# Designing a minibinder for a fibronectin type-III domain-containing protein

The target is a fibronectin type-III domain-containing protein from Faecalibacterium sp. An122.

Target sequence: MVSGGSATITLTAATDPDGTVKSYIYERQVDGGQWQQVAQANSLTQTDTIGEEWGTVAYRAAAVDNLGLQGPYITSNTETVNVGWVTIGGPAESMGSKPTPFDFVFSVSVTGEPDADAITVSAALDGEQVYSGTLSAGEQVTIPIKTHLLGAGTHTVEVQASKDDYLPASKRYTFTVPAVVLPDGGVGALAQGPDGRAVYHTTLAQRCIGRDGVDIQAQMDALAARVKTLEG

Starting binder sequence: SMELIAYFEPPIIDASLDGLDRRLVIRTRKRITIEADENGEVVRVRRRITTTLAELVREPDGKIEIIGEEVLEVIEDELL

Here is the predicted structure of the unmutated complex.
Amino acid sequence: MVSGGSATITLTAATDPDGTVKSYIYERQVDGGQWQQVAQANSLTQTDTIGEEWGTVAYRAAAVDNLGLQGPYITSNTETVNVGWVTIGGPAESMGSKPTPFDFVFSVSVTGEPDADAITVSAALDGEQVYSGTLSAGEQVTIPIKTHLLGAGTHTVEVQASKDDYLPASKRYTFTVPAVVLPDGGVGALAQGPDGRAVYHTTLAQRCIGRDGVDIQAQMDALAARVKTLEG
Amino acid sequence: SMELIAYFEPPIIDASLDGLDRRLVIRTRKRITIEADENGEVVRVRRRITTTLAELVREPDGKIEIIGEEVLEVIEDELL
Repeated sequence: MVSGGSATITLTAATDPDGTVKSYIYERQVDGGQWQQVAQANSLTQTDTIGEEWGTVAYRAAAVDNLGLQGPYITSNTETVNVGWVTIGGPAESMGSKPTPFDFVFSVSVTGEPDADAITVSAALDGEQVYSGTLSAGEQVTIPIKTHLLGAGTHTVEVQASKDDYLPASKRYTFTVPAVVLPDGGVGALAQGPDGRAVYHTTLAQRCIGRDGVDIQAQMDALAARVKTLEG
Repeated sequence: SMELIAYFEPPIIDASLDGLDRRLVIRTRKRITIEADENGEVVRVRRRITTTLAELVREPDGKIEIIGEEVLEVIEDELL
């Protein structure tokens, strides 16, 4: 909830078959303080305005019979008063097919504070944290996604952002890494070795460039030709 | 049994438009349901948080109205 907002307290009254309930007492507790009566009325609904400097609020209500006897309170849990909410800005949540490495870019903001700071942010790729930090509103974060180190299939980036006294935000983004189909009809799958690096069962080596800028397939073809010559 | 429902709603005021005549805003509502037995003992507490994207417009008469609203997320929790 947010300062300046409203709270509507509704009782679903227990059946009163002899009609003895005269009214209901509504009470409010701000910041764990004393309970203060905010109304006594025969209405099953009461509205209250959330105060600007409240950290927390709780409500309780009790029935009062025609003899003035008060029944037990029903007490809400204590709720934190939030001054606004956090927003995560980024690409479409479905990012589509990503056959090559790309940059995932997002930003954060908060309600009514264009220069807010102290926004706590984390991001995880497939459940593993890839970013953690504190941002100001409007700052962009760029996370390089190394698709060559990921398996084929669907992958998820989860971003979470929070600020004290604001409603937190989270967003879930998805993308796919396509499997490679080889010219001879084989299916290359992106696999990961023990260190999490991508390993191809079969691959189009002409799509891989070594450190010297030479096509890996050309290097392997040359090596294979040399091996065949040695075998005779 | 008896229920207390606390429904928390954000304000719609001039600040919600941030100086504009039309704006998309994120609105978050909470609904807390407290179930109690006949003695007033709480037996269940549920929380439902609904986040929407709302289009607010200032009408010619100065009133602010929601002319469209899409649910983005609903989170439901058992707190007790």

All structures and outcomes here are computed predictions about the binding interface, not measurements.

## P10→M

Is the P10→M variant predicted to be better than, worse than or tied with the parent sequence, the best design so far?

Far worse. The binder's loop residue P10 only grazes target G5, yet with methionine the complex cannot be modelled reliably. Proline restricts the backbone, so it may matter more for loop shape than for contact.

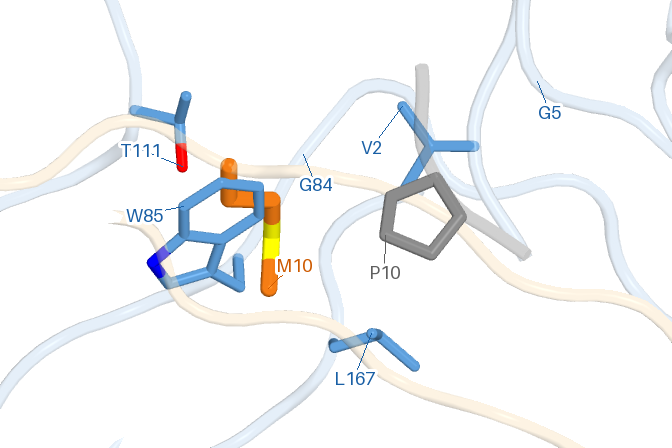
P10→M, overlaid on the parent's pose near target G5, with the old side chain gray, the new one orange and target residues blue. Throughout, dashed lines are the polar contacts of just the one model drawn; the text follows the consensus of the predictions, so the two can differ.

## F8→M

Would the F8→M variant be expected to bind less well than the parent sequence?

Yes, much less well. F8, in the binder's first strand, nestles among target A7, I50, V57, Y59 and E79. The variant finds no convincing placement. Methionine is also hydrophobic, but its flexible chain probably cannot replace a broad, rigid ring.

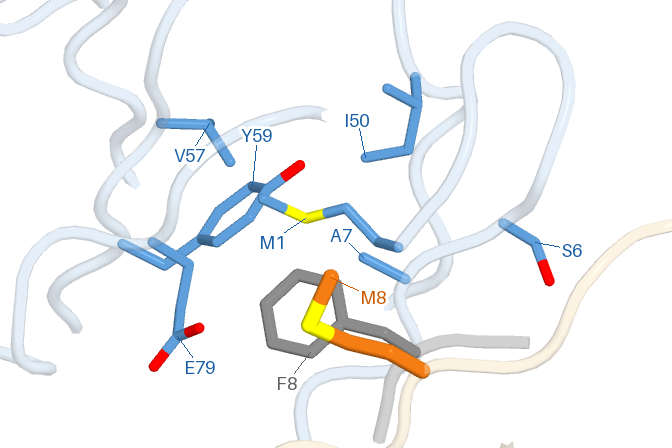
F8→M, overlaid on the parent's pose among target A7, I50, V57, Y59 and E79.

## Y7→N

Can Y7→N be regarded as beneficial for predicted engagement of the target?

No, it is strongly detrimental. The binder's Y7 pairs with target T8 through a backbone hydrogen bond. Asparagine could make the same bond, so this contact does not explain why the variant's docking becomes uncertain.

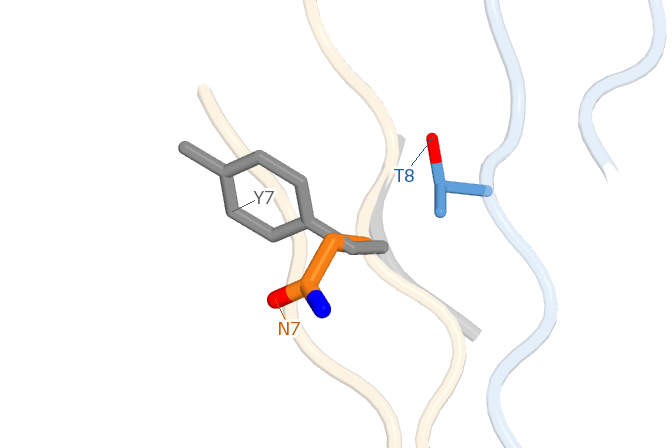
Y7→N, overlaid on the parent's pose beside target T8.

## T28→P

Does T28→P leave predicted binding increased, decreased or unchanged?

Increased. In the binder's second strand, T28 only brushes target L167, whereas proline rests against it. A nonpolar ring plausibly suits leucine better than threonine's hydroxyl does. T28→P joins the parent sequence.

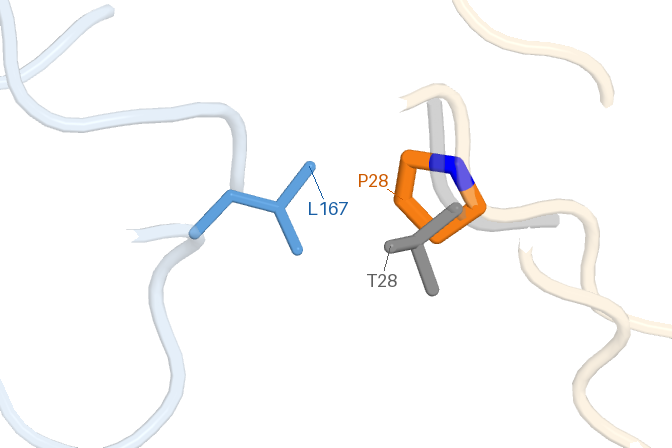
T28→P beside target L167, with the old binder overlaid on the new pose.

## I5→T

True or false: I5→T changes predicted binding very little.

False; it deteriorates. Both residues hold the binder's first strand to target T10 by backbone hydrogen bonding, so no lost bond accounts for the decline. Threonine keeps isoleucine's branching but is smaller and more polar, and may support the strand's surroundings less well.

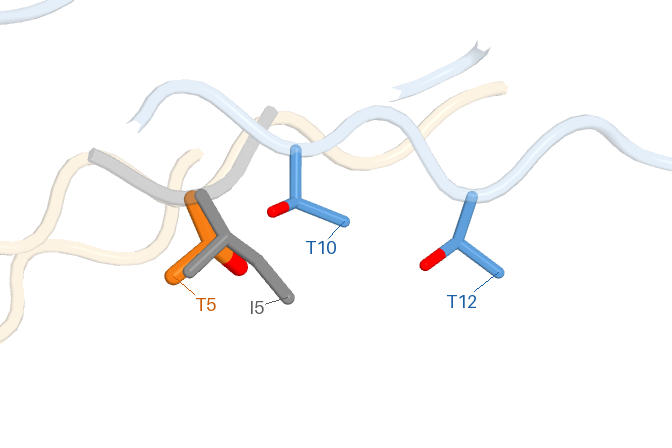
I5→T beside target T10 and T12.

## R27→E

How does the R27→E variant rate in the prediction: better, worse or a tie?

Far worse. R27, in the binder's second strand, has no consistent contact with the target, yet reversing its charge leaves no dependable model of the complex. The contacts offer no explanation, though the binder's own fold or charge balance could be involved.

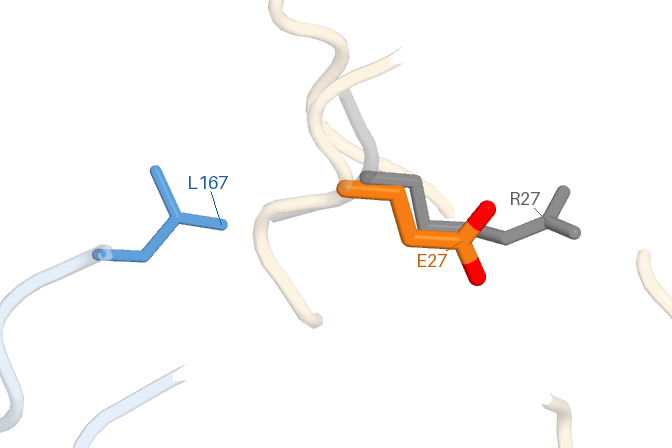
R27→E, overlaid on the parent's pose near target L167.

## Y7→N + V74→T

Would the Y7→N + V74→T variant be expected to bind less well than the parent sequence?

No, it is predicted to bind better, and both mutations are carried forward. The binder's N7 keeps the backbone bond to target T8, while position 74, in its fourth strand, has no regular target contact as either residue.

Y7→N alone fared very badly in the starting design, but now T28→P is present as well as V74→T. Its effect appears to depend on context, and neither new mutation can take the credit alone.

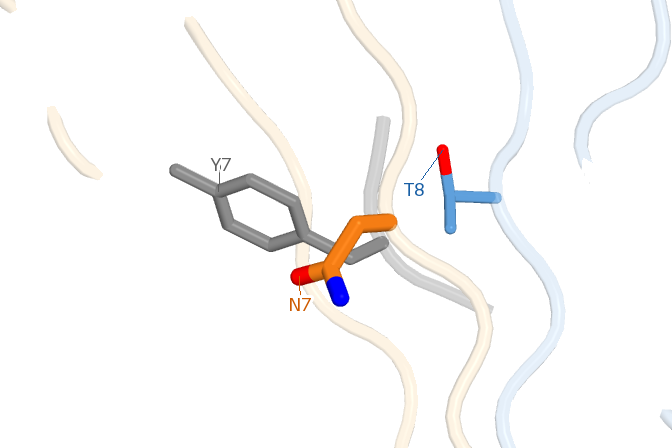
The Y7→N mutation of this pair, beside target T8.

## L4→F

Is L4→F beneficial for modelled engagement of the target?

No, it is strongly detrimental. L4, in the binder's first strand, lies against target I9, L11, R60 and I74. Phenylalanine keeps these neighbors and also reaches Y59, A61 and S76, but the binder's I34 loses touch with target I74. The larger ring may crowd a site that leucine already fits, so more contact need not mean a better interface.

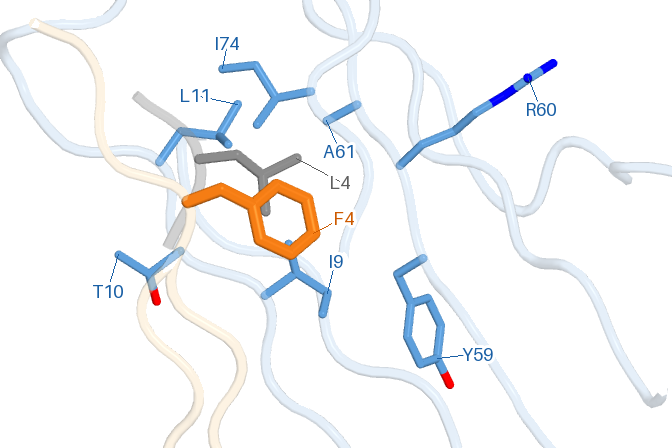
L4→F among target I9, L11, Y59, R60, A61 and I74.

## P11→R

Classify the predicted effect of P11→R on binding as increased, decreased or unchanged.

Decreased, by a wide margin. The binder's loop residue P11 sits against target G4 and G5. Arginine keeps G4 and forms a salt bridge with target E52, but gives up G5, and the binder's I13 parts from target V2. The new charge pair apparently cannot make up for proline's compact fit and backbone restraint.

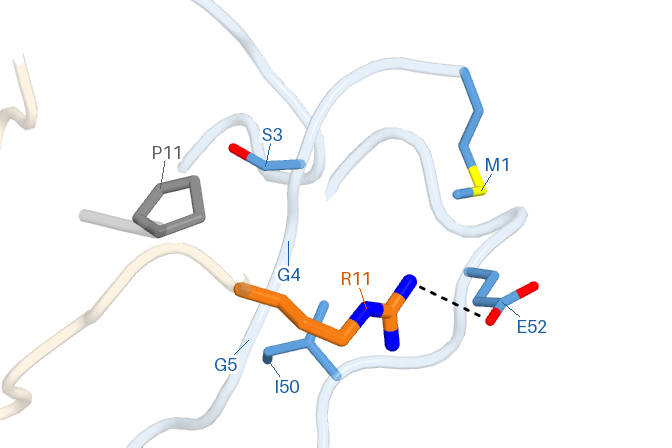
P11→R near target G4, G5 and E52.

## I26→P

True or false: compared with the parent sequence, I26→P makes little difference to predicted binding.

False; it improves. I26, in the binder's second strand, makes no lasting target contact, whereas proline meets target L167. The binder's S16 also gains target W85, although its I13 loses target V2. Proline often disrupts strands, but here it may shape the backbone so that its ring meets a nonpolar surface. I26→P is retained.

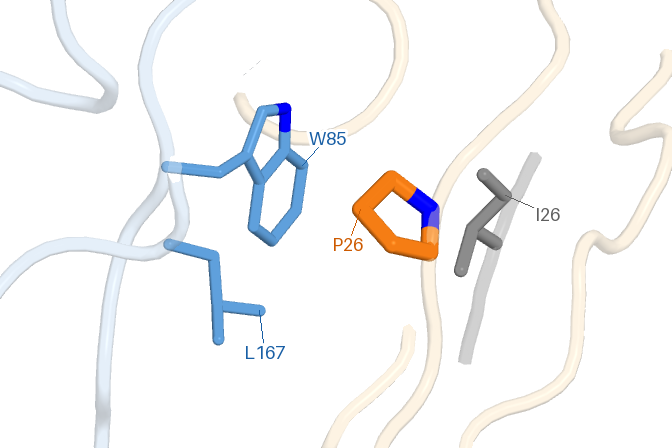
I26→P near target W85 and L167.

## N7→T

Is the N7→T variant predicted to come out better, worse or tied?

Tied. Threonine at binder position 7 makes the same backbone bond to target T8 as asparagine. It generally favors strands more, but that brings no evident advantage here. The parent sequence keeps N7.

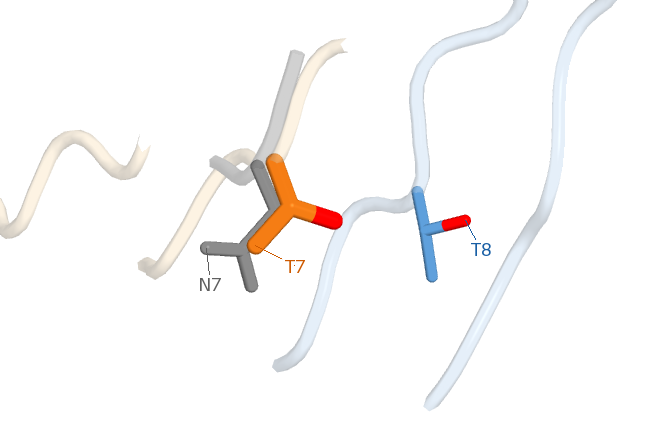
N7→T beside target T8.

## A6→L

Would the A6→L variant bind less well than the parent sequence, according to the prediction?

No, it would bind better. A6, in the binder's first strand, scarcely reaches target T8 and I9. Leucine extends to target I9, Y59 and S76, probably filling space that alanine leaves empty.

Elsewhere, the binder's E3 gains a hydrogen bond to target T12, and its P11 and I13 pick up target L167 and V2, respectively. Contacts from binder F8, S16 and K30 to target V81, W85 and T80, respectively, lapse. A6→L enters the parent sequence.

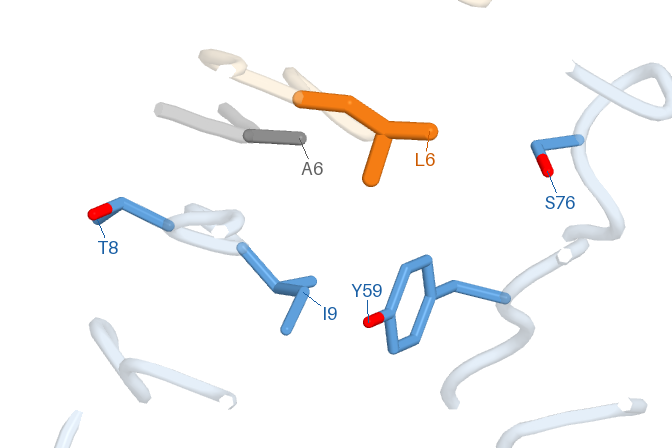
A6→L among target T8, I9, Y59 and S76.

## F8→Y

Can F8→Y be regarded as beneficial for predicted engagement of the target?

No, it is about neutral, and F8 stays. The binder's phenylalanine touches target A7, V57, Y59 and E79. Tyrosine instead meets target M1 and I50 and hydrogen-bonds to the backbone of target V2. Neighboring contacts rearrange, with the binder's L6 trading target I9 for M1. Gains and losses seem to balance, and the contrast with methionine suggests that an aromatic ring matters here.

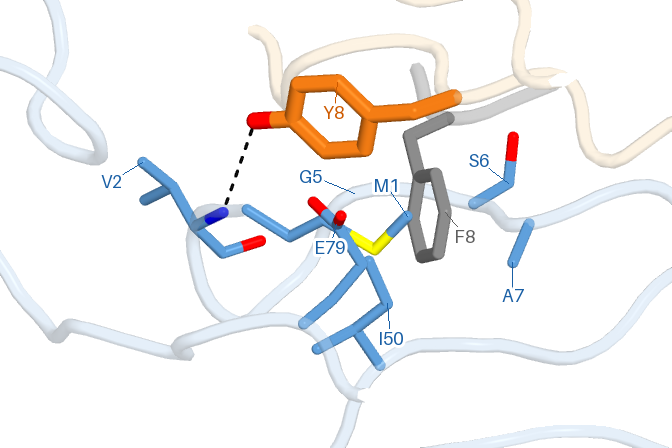
F8→Y near target M1, V2, A7, I50 and E79.

## I12→M

Is predicted binding increased, decreased or unchanged by I12→M?

Decreased. The binder's loop residue I12 skims target V2 and S3, while methionine makes no persistent contact. Binder P11 and I13 both lose target L167, and I13 also loses target W85. Gains elsewhere, including a salt bridge from binder R47 to target E79, do not compensate. Branched isoleucine may help position its loop neighbors.

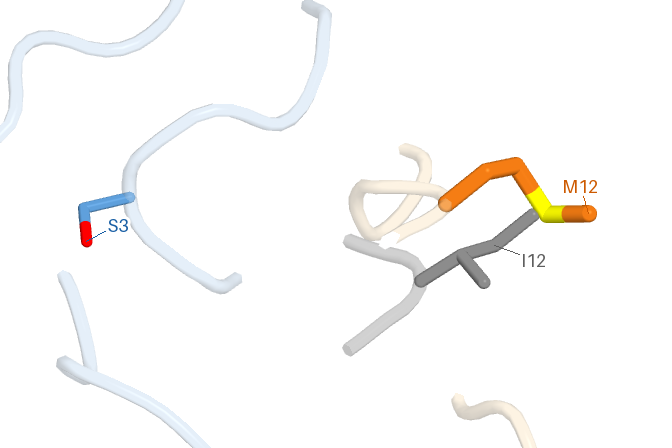
I12→M near target S3.

## E9→P

True or false: E9→P leaves predicted binding much as it is.

False; it deteriorates. E9, in the binder's first strand, pairs its backbone with target S6. Proline touches target G5, S6 and I50, but the hydrogen bond disappears, as might be expected of a residue without a backbone NH. The binder settles differently, its L4 leaving target I9 and its P11 leaving target G4 and G5. Broken strand pairing is the likely cost.

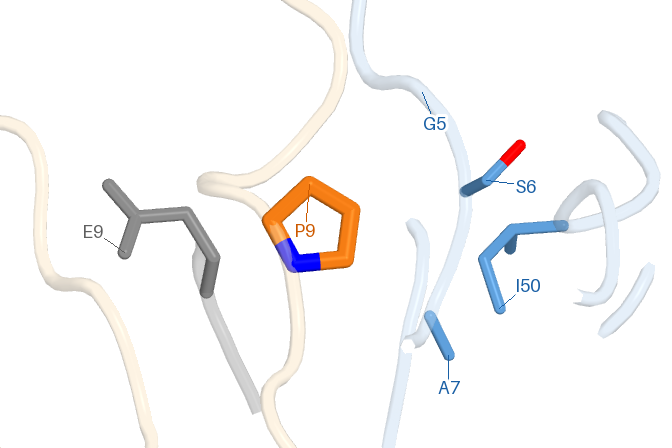
E9→P near target G5, S6, A7 and I50.

## E3→Y + P26→V

Does the E3→Y + P26→V variant model as better, worse or a tie?

Worse. Tyrosine at binder position 3 keeps the backbone pairing and packing with target T12, but lacks an additional hydrogen bond present with glutamate. The binder's P26, by now lying against target P168, A169 and S170, gives way to a valine with no stable contact. Binder P11 and I13 also lose target L167. The decline fits the earlier benefit of P26, but either mutation could be responsible.

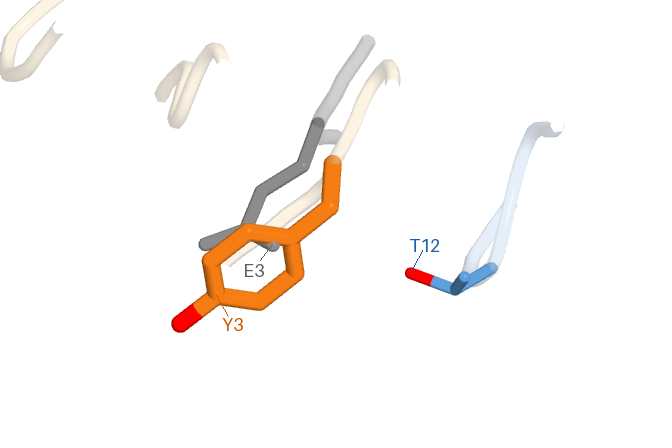
The E3→Y mutation of this pair, beside target T12.

## P11→N

Would the P11→N variant be expected to bind less well than the parent sequence?

Yes, less well. The binder's P11 rests against target G4, G5 and L167. Asparagine stays beside G5 and hydrogen-bonds to target N82 and the backbones of target G5 and I50, but loses G4 and L167. The binder's I13 also comes away from target W85 and L167. As with arginine, new polar interactions seem a poor exchange for the loop shape that proline supports.

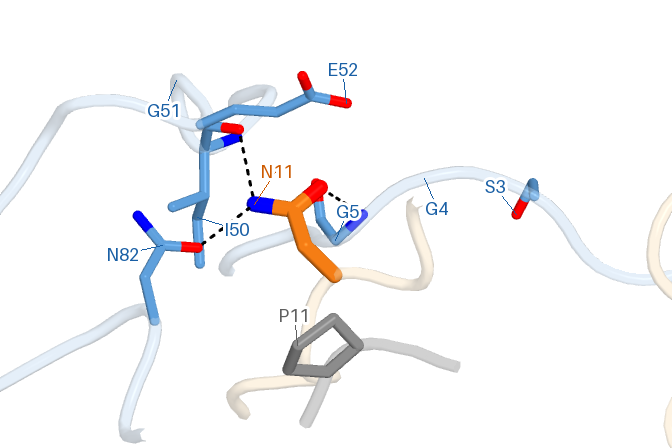
P11→N near target G4, G5, I50 and N82.

## F8→E + R23→E

Does F8→E + R23→E benefit predicted engagement of the target?

No, it is strongly detrimental. Glutamate at binder position 8 abandons the ring's contacts with target A7, V57 and Y59, touches target M1, and brings a negative charge close to target E79. In the binder's second strand, R23→E removes a salt bridge with target E93 and contact with target K171. The binder also moves on the target. Both mutations look chemically unfavorable, but their contributions cannot be separated.

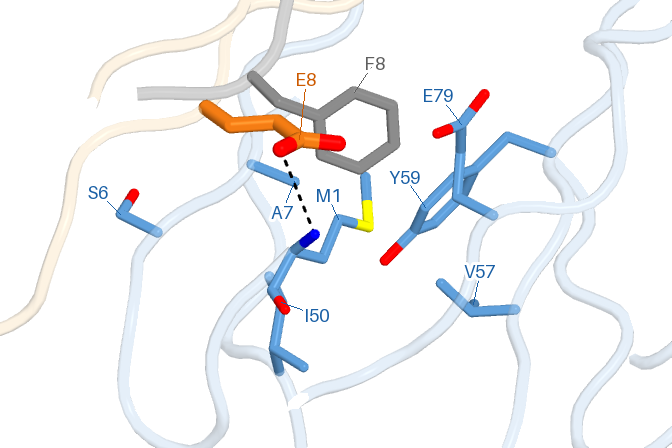
The F8→E mutation of this pair, near target M1, A7, V57, Y59 and E79.

## The best design and what the target wants

The best design carries A6→L + Y7→N + I26→P + T28→P + V74→T. It is predicted to bind far better than the starting design, and its interface is modelled with confidence.

Its sequence is: SMELILNFEPPIIDASLDGLDRRLVPRPRKRITIEADENGEVVRVRRRITTTLAELVREPDGKIEIIGEEVLETIEDELL

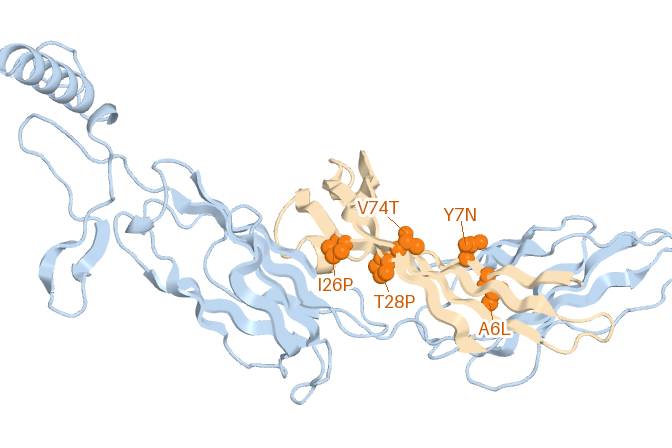
The whole complex, with the target pale blue, the binder pale orange and side chains that differ from the start as orange spheres.

The predictions favor a binder strand whose positions 3, 5, 7 and 9 pair through the backbone with target T12, T10, T8 and S6. Isoleucine outperforms threonine at 5, while asparagine and threonine do equally well at 7 once the other early mutations are in place.

The intervening binder side chains need a hydrophobic fit. Leucine suits position 4 against target I9, L11 and I74, and position 6 against target I9, Y59 and S76. Position 8 favors an aromatic ring, either phenylalanine or tyrosine.

In the binder's loop, the models prefer P10, P11 and I12, with I13 reaching target V2, W85 and L167. Prolines at binder positions 26 and 28 suit the target stretch from L167 to S170. Salt bridges join binder D18, R23 and K30 to target K171, E93 and E79, respectively, though none is tested in isolation.

The predictions argue against extra bulk at binder position 4, methionine at 8, proline at 9, trading the loop's prolines for flexible or polar residues, and reversing the charge at 27. Negative charge beside target E79 is also suspect.